The starting design is a nanobody (VHH) set against a bacterial bacilliredoxin of the BrxA/BrxB family.

Target: MYPEEMTKPMRLELVESGVTELVTAADVARELDNAKGTAVVLINSVCGCAAGAARPGYLMAKEALEAQPDRWLTAFAGVHKEAVDAVRARVPAPPSSPCIVLFKDGKPVTMMHRSDIEVRNAQGVAGVLEAMFREFCRVEAKS

Starting nanobody: EVQLVESGGGLVQAGGSLRLSCVASGITIENHEMAWYRQPPGNERDWVATIDPYYTFYADSVKGRFTVSRDNAKNTLYLQMNSLEPEDTATYYCWDFNSEIWGQGTLVTVSS

All structures and effects on binding here are computed predictions, not measurements. Numbering is sequential along each chain, with no antibody scheme.

The nanobody gathers Glu33, Trp47, Thr50 and Phe97 around Tyr2 at the target's N-terminus. Its CDR2 residues Asp52, Tyr54, Tyr55 and Phe57 cover the target stretch from Val46 to Gly48. Elsewhere, the backbone of Asn31 in CDR1 hydrogen-bonds to target Arg114, and Glu100 in CDR3 forms a salt bridge with target Arg88 while lying near the like charge of target Asp85. This design is the first lead.

## Mutant 1: N31L/H32A

Both changes fall in CDR1, where Asn31 bonds to target Arg114 and His32 only grazes it. The mutant ranks lower than the start and is dropped. It has no reliable pose, so contacts cannot explain the result.

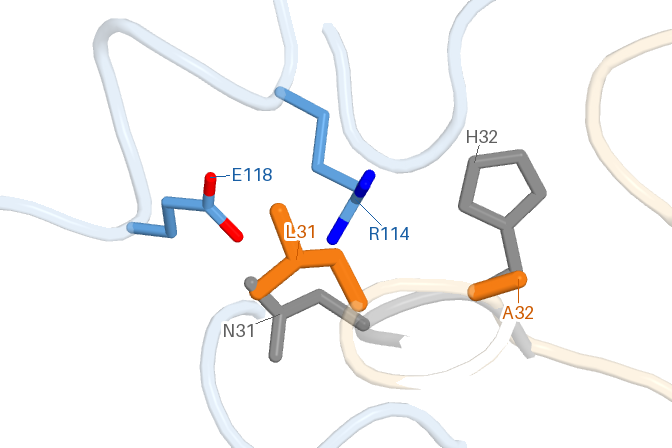
N31L/H32A is overlaid on the earlier pose near target Arg114 and Glu118, with old side chains gray, new ones orange and target residues blue. The close-ups each come from a single predicted structure, whose polar contacts are dashed; the text goes by what most predictions agree on, which may be fewer bonds.

## Mutant 2: N31H/N98D

Asn31 changes again, now alongside Asn98 in CDR3, which lightly brushes target Pro95, Ser96, Ser97 and Arg114. Predicted affinity rises, and this becomes the current lead.

His31 keeps the backbone bond to target Arg114. Asp98 forms a salt bridge with that arginine, rests against target Pro95 and Ser96, and hydrogen-bonds to the backbone of Ser97. The backbones of binder residues 97 and 98 now bond to target Arg88. Binder Tyr54 reaches target Cys49, while Glu100 trades some packing for a salt bridge with target Lys81. Pairing an acid with Arg114 is the likeliest source of the gain, though neither change is tested alone.

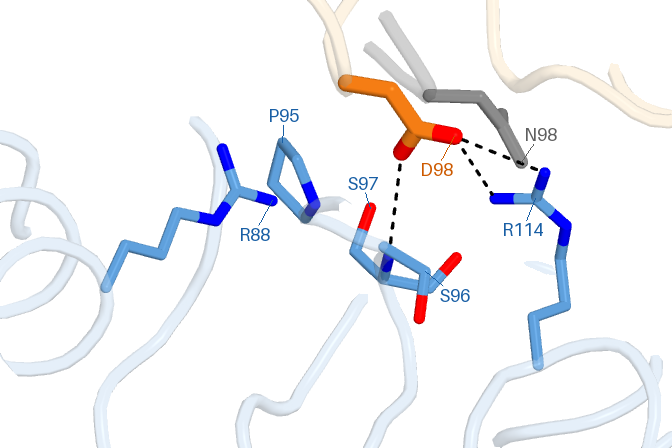
N98D is shown with target Arg88, Pro95, Ser96, Ser97 and Arg114.

## Mutant 3: F57N/F97P

In the current lead, Phe57 lies against target Met6, Met10 and Val46, while Phe97 touches target Tyr2 and Gly78 and bonds through its backbone to Arg88. Replacing both is predicted to destabilize the complex severely. No dependable pose emerges. Losing the rings probably strips away hydrophobic contact, and proline may also distort CDR3.

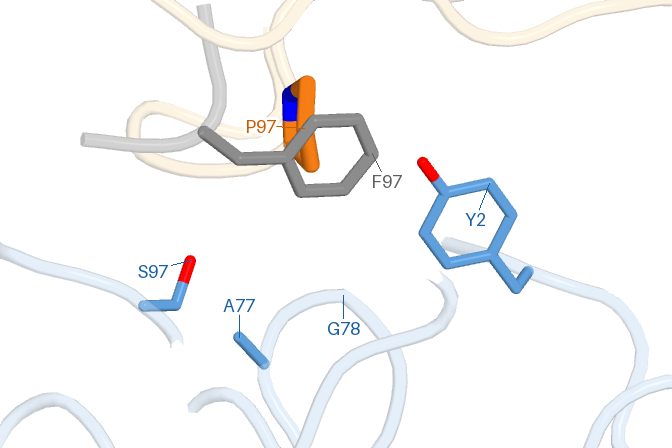
F97P is shown with target Tyr2, Ala77, Gly78 and Ser97.

## Mutant 4: T50L/Y55D

Within CDR2, Thr50 both touches and hydrogen-bonds to target Tyr2, and Tyr55 covers target Gly48. The calculation strongly disfavors this pair of changes and cannot place the nanobody with confidence. Leucine lacks threonine's hydroxyl and aspartate lacks tyrosine's flat face, so either could be responsible.

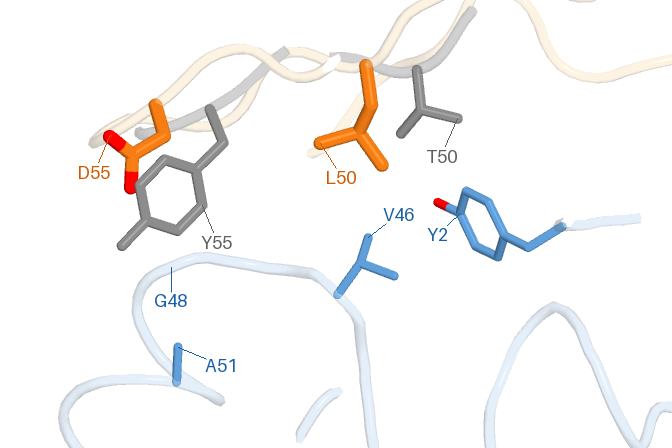
T50L/Y55D appears beside target Tyr2, Val46 and Gly48.

## Mutant 5: Y55S/F57L

Smaller residues replace Tyr55, over target Gly48, and Phe57, against target Met6, Met10 and Val46. Computed binding goes down sharply.

Ser55 hydrogen-bonds to the Gly48 backbone, but Leu57 keeps only Val46 and loses both methionines. Binder Glu33 and Tyr54 gain hydrogen bonds to target Ser45 and Glu118 respectively, while the CDR3 backbone bonds to target Arg88 disappear. The new polar contacts apparently cannot repay the loss of those bonds and of the aromatic packing.

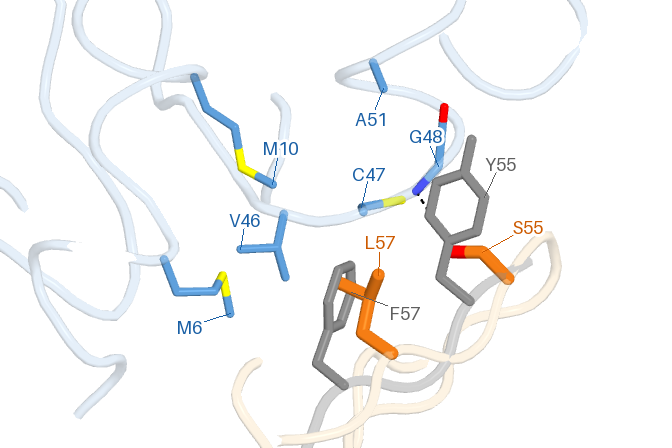
Y55S/F57L is shown with target Met6, Met10, Val46 and Gly48.

## Mutant 6: D52E/F57Y

Asp52, which touches target Cys47 and bonds to the Gly48 backbone, grows by one carbon. Phe57, on target Met6, Met10 and Val46, gains a hydroxyl. Together they are predicted to stabilize the complex, and the current lead now carries N31H/D52E/F57Y/N98D.

Glu52 preserves the aspartate's contacts. Tyr57 stays on Met6 and Val46, gives up Met10 and adds a hydrogen bond to the Val46 backbone. Binder Tyr54 also picks up target Cys47. A ring that both packs and bonds plausibly helps, although the longer acid may contribute too.

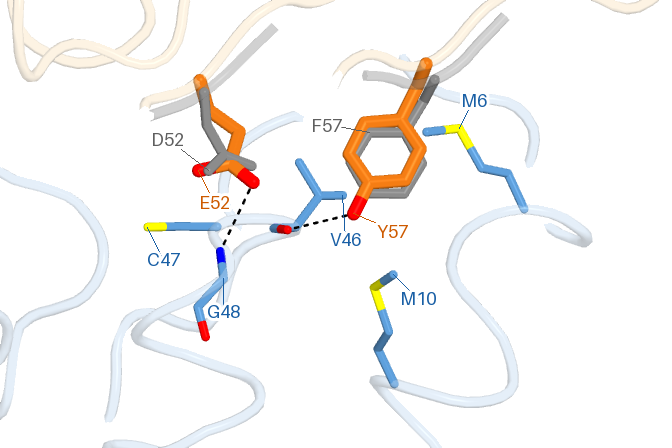
D52E/F57Y is shown with target Met6, Met10, Val46, Cys47 and Gly48.

## Mutant 7: E52D/Y57L

Glu52, on target Cys47 and Gly48, returns to aspartate, and leucine replaces Tyr57 at target Met6 and Val46. This ranks far below the current lead, with no trustworthy pose. Because aspartate served in earlier leads, suspicion falls mainly on the loss of the ring and hydroxyl at 57.

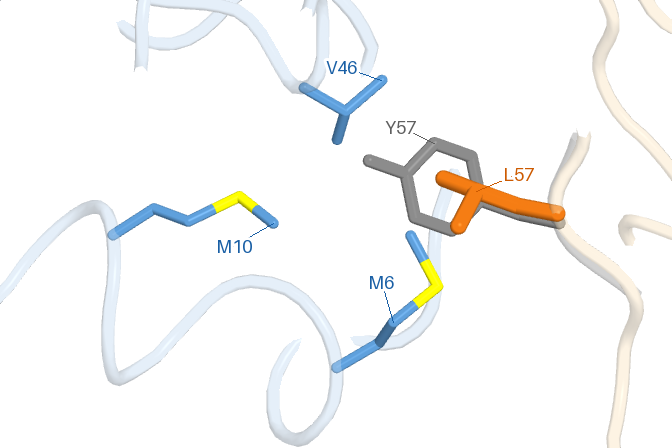
Y57L appears beside target Met6, Met10 and Val46.

## Mutant 8: E52D/Y57G

The same shortening of the acid beside target Cys47 comes with removal of the side chain that meets target Met6 and Val46. Predicted affinity falls steeply. The placement is uncertain, but glycine would be expected to leave that hydrophobic patch uncovered and loosen CDR2.

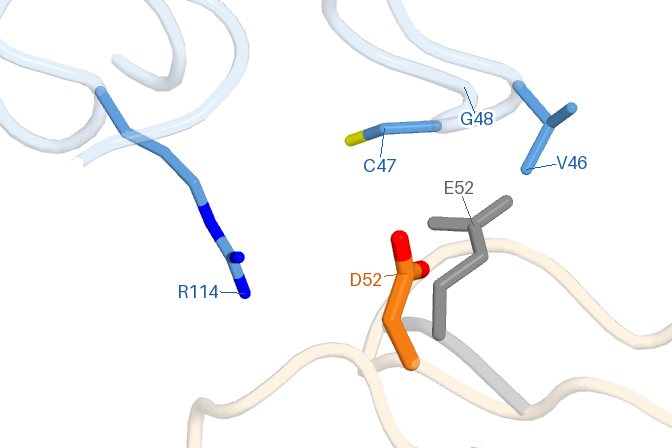
E52D is shown with target Val46, Cys47, Gly48 and Arg114.

## Mutant 9: E52K/Y57H

Lysine reverses the charge of Glu52, which bonds to the backbone of target Gly48, and histidine replaces Tyr57 on target Met6 and Val46. The mutant is heavily disfavored by the calculation and finds no convincing pose. Lysine cannot accept a hydrogen bond from a backbone amide, and histidine may be too small and polar for the patch.

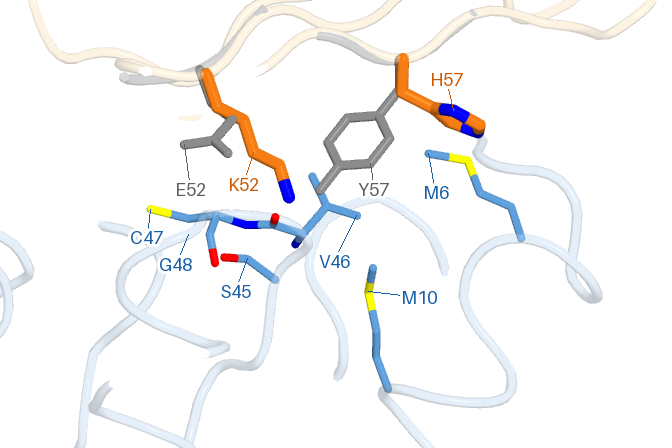
E52K/Y57H is overlaid on the earlier pose near target Met6, Val46, Cys47 and Gly48.

## Mutant 10: T50K/Y55H

Thr50, a hydrogen-bond partner of target Tyr2, becomes lysine, while Tyr55 over target Gly48 becomes histidine. There is a large drop in computed binding, and the new contacts cannot be read reliably. A long, charged side chain may fit poorly beside Tyr2, though the histidine could share the blame.

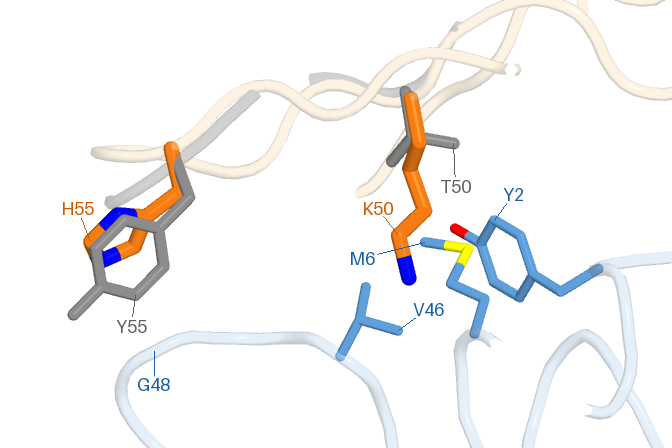
T50K/Y55H is overlaid on the earlier pose near target Tyr2, Met6, Val46 and Gly48.

## Mutant 11: E52M/Y57F

Glu52 and Tyr57 bond to the target backbone at Gly48 and Val46, and both become nonpolar residues of similar size. The pair is predicted to destabilize the complex greatly, leaving no clear pose. Phenylalanine served at 57 in earlier leads, which suggests that losing the acid, or both backbone bonds at once, is the costly part.

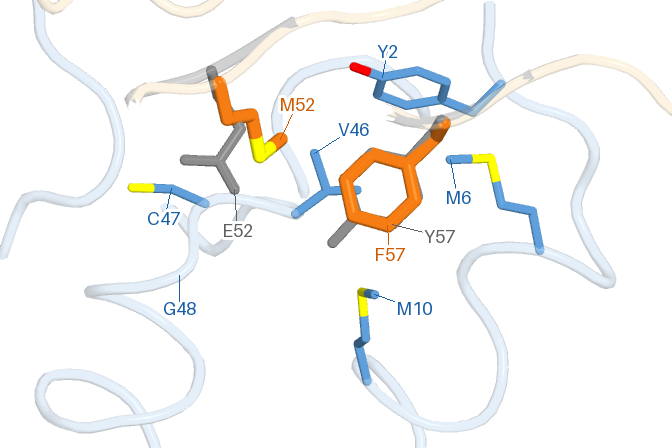
E52M/Y57F is overlaid on the earlier pose near target Met6, Val46, Cys47 and Gly48.

## Mutant 12: E52D/Y55G

Glu52 and Tyr55 both meet target Gly48, one by a hydrogen bond and the other by packing. With the first shortened and the second reduced to glycine, the design ranks much lower. Its pose is unresolved, but the earlier tolerance of Asp52 points toward the missing ring or added flexibility at 55.

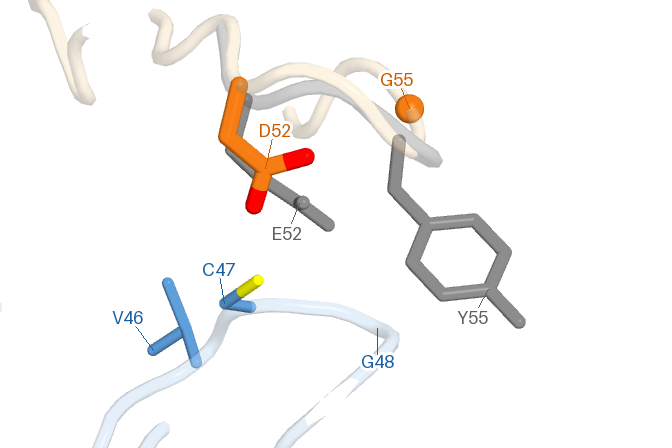
E52D/Y55G appears beside target Val46, Cys47 and Gly48.

## Mutant 13: E33I/Y57F

Glu33 in CDR1, which hydrogen-bonds to target Tyr2 and touches Val46, becomes isoleucine. Tyr57 loses the hydroxyl available to the Val46 backbone. Predicted affinity falls a long way, and no binding mode is well supported. Each change removes a hydrogen-bonding group, and the one at 33 may matter more, given that earlier leads had Phe57.

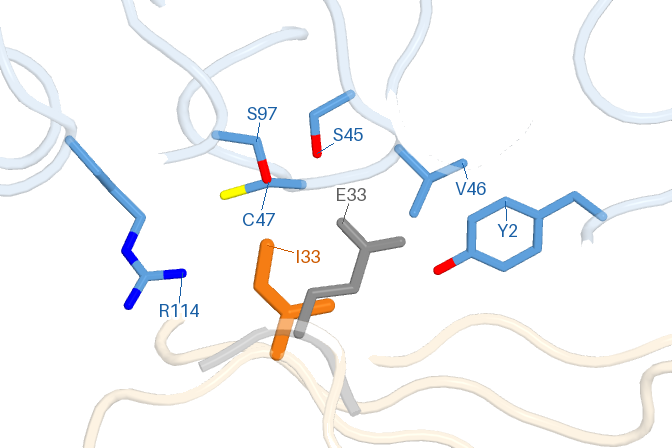
E33I is shown with target Tyr2, Ser45, Val46 and Cys47.

## Mutant 14: H31D/E52Y

Aspartate replaces His31, whose backbone bonds to target Arg114, and tyrosine replaces Glu52 at target Cys47 and Gly48. The calculation disfavors the result by a wide margin. Without a credible pose, it is unknown whether Asp31 reaches the arginine. A bulky ring in place of the acid at 52 is a plausible cause.

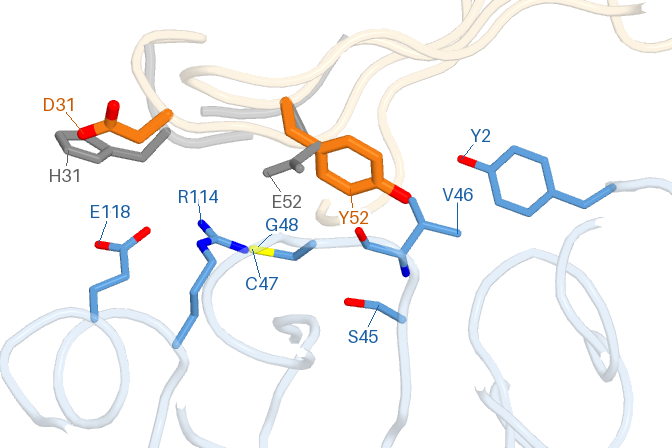
H31D/E52Y is overlaid on the earlier pose near target Cys47, Gly48, Arg114 and Glu118.

## Mutant 15: T50A/Y57R

Thr50 at target Tyr2 is trimmed to alanine, and Tyr57 at target Met6 and Val46 becomes arginine. Computed binding goes down markedly, and the nanobody's position becomes uncertain. The likely costs are a lost hydrogen bond to Tyr2 and a charge brought against a nonpolar surface.

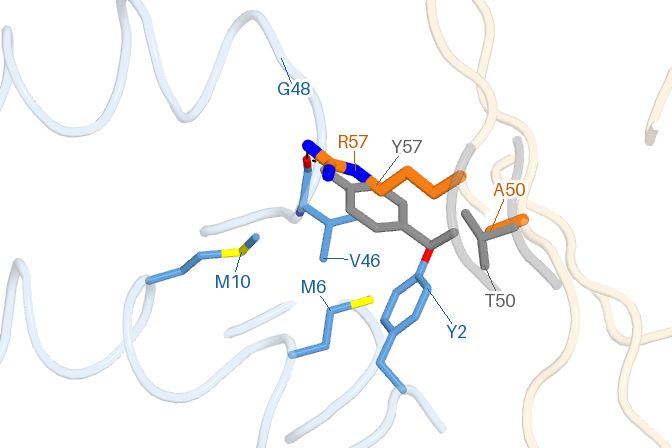
T50A/Y57R is shown with target Tyr2, Met6, Met10 and Val46.

## Mutant 16: H31Y/Y55P

His31, beside target Arg114, becomes tyrosine, and Tyr55, over target Gly48, becomes proline. This mutant ranks far lower and yields no firm pose. Since residue 31 makes its contact through the backbone, the more likely problem is proline, which removes the aromatic face and may bend CDR2.

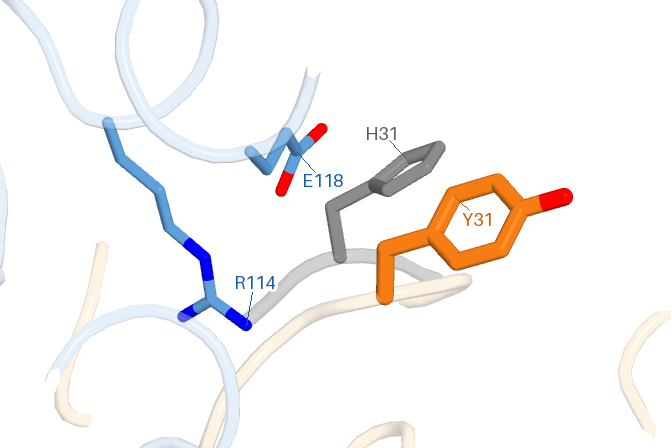
H31Y appears beside target Arg114 and Glu118.

## Mutant 17: Y55F/F97L

Tyr55 on target Gly48 loses its hydroxyl. Leucine replaces Phe97, which touches target Tyr2 and Gly78 and bonds through its backbone to Arg88. Predicted affinity is essentially unchanged, so the current lead stays.

Phe55 still covers Gly48, suggesting that the ring matters more than the hydroxyl. Leu97 exchanges the old contacts for target Ala77, and Asp98 no longer rests on target Ser96. Binder Trp95 now meets target Tyr2, which may compensate.

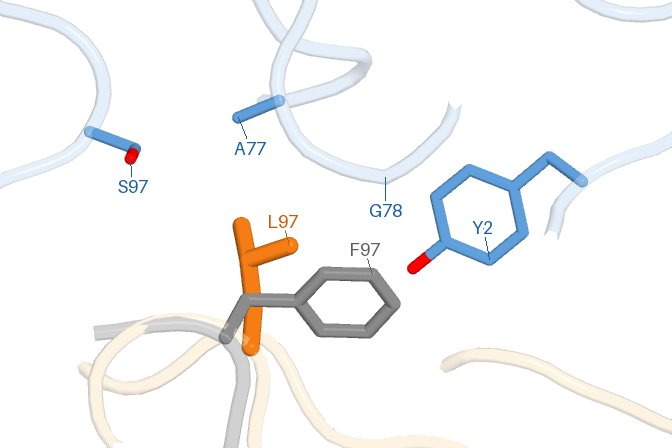
F97L is shown with target Tyr2, Ala77, Gly78 and Ser97.

## Mutant 18: W95F/D98G

Both changes lie in CDR3, where Trp95 only skims target Lys81, while Asp98 engages target Arg88, Pro95, Ser96, Ser97 and Arg114. They are predicted to destabilize the complex substantially.

Gly98 makes no lasting contact, and Phe97 also loses its backbone bond to Arg88. Binder Phe95 touches target Met1, and framework Tyr37 bonds to the Met1 backbone. Loss of the network around Asp98 probably outweighs these additions, though the change at 95 cannot be cleared.

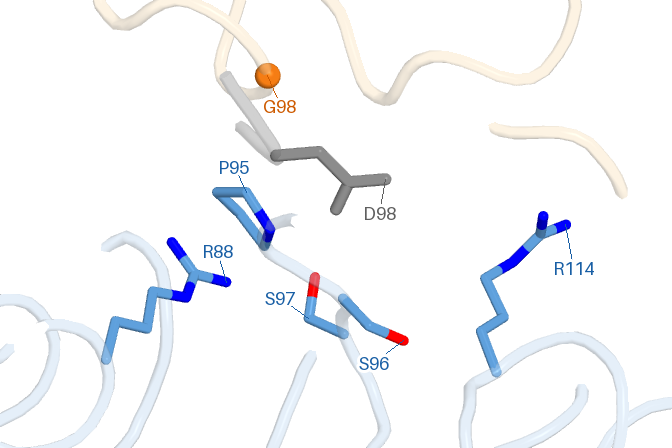
D98G is shown with target Arg88, Pro95, Ser96, Ser97 and Arg114.

## The final design

The best design is mutant 6, carrying N31H/D52E/F57Y/N98D. It ranks far higher than the start, and its interface is predicted with moderate confidence.

Final nanobody: EVQLVESGGGLVQAGGSLRLSCVASGITIEHHEMAWYRQPPGNERDWVATIEPYYTYYADSVKGRFTVSRDNAKNTLYLQMNSLEPEDTATYYCWDFDSEIWGQGTLVTVSS

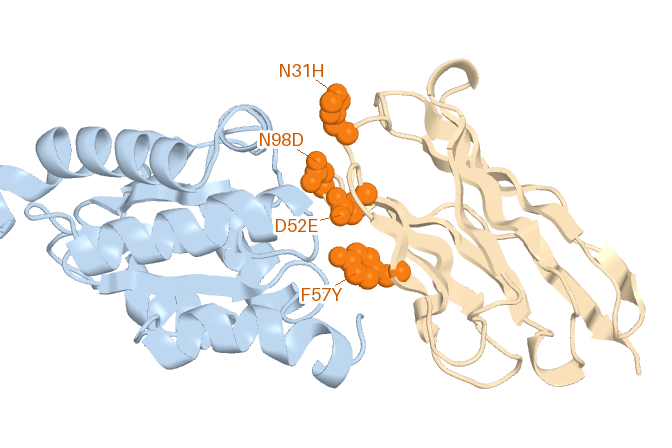
The whole final complex has the target in pale blue and the binder in pale orange, with side chains that differ from the start as orange spheres.

## What this target wants

The predictions favor an acid and aromatic rings in CDR2, facing target Val46 to Cys49. The preferred pair is Glu52 with Tyr57, which bond to the target backbone while the ring also covers target Met6. Position 55 appears to need tyrosine or phenylalanine over target Gly48, with binder Tyr54 alongside. In CDR3, they favor Asp98, which pairs with target Arg114 and holds the loop from Pro95 to Ser97, while Glu100 meets target Lys81 and Arg88.

Around target Tyr2, the favored designs keep the hydrogen bonds of Glu33 and Thr50 and the broad surface of Trp47. Position 97 accepts leucine as well as phenylalanine, at least alongside Phe55. Position 31 acts through its backbone, and its side-chain preference is unclear.

The calculations argue against small, charged or histidine side chains at 55 and 57, proline at 55 or 97, removing the acids at 33, 52 or 98, and replacing Thr50 with leucine, lysine or alanine. Every mutant combines two changes, so these single-position preferences are inferences, and the roles of Trp47, Tyr54 and Glu100 rest on modelled contacts alone.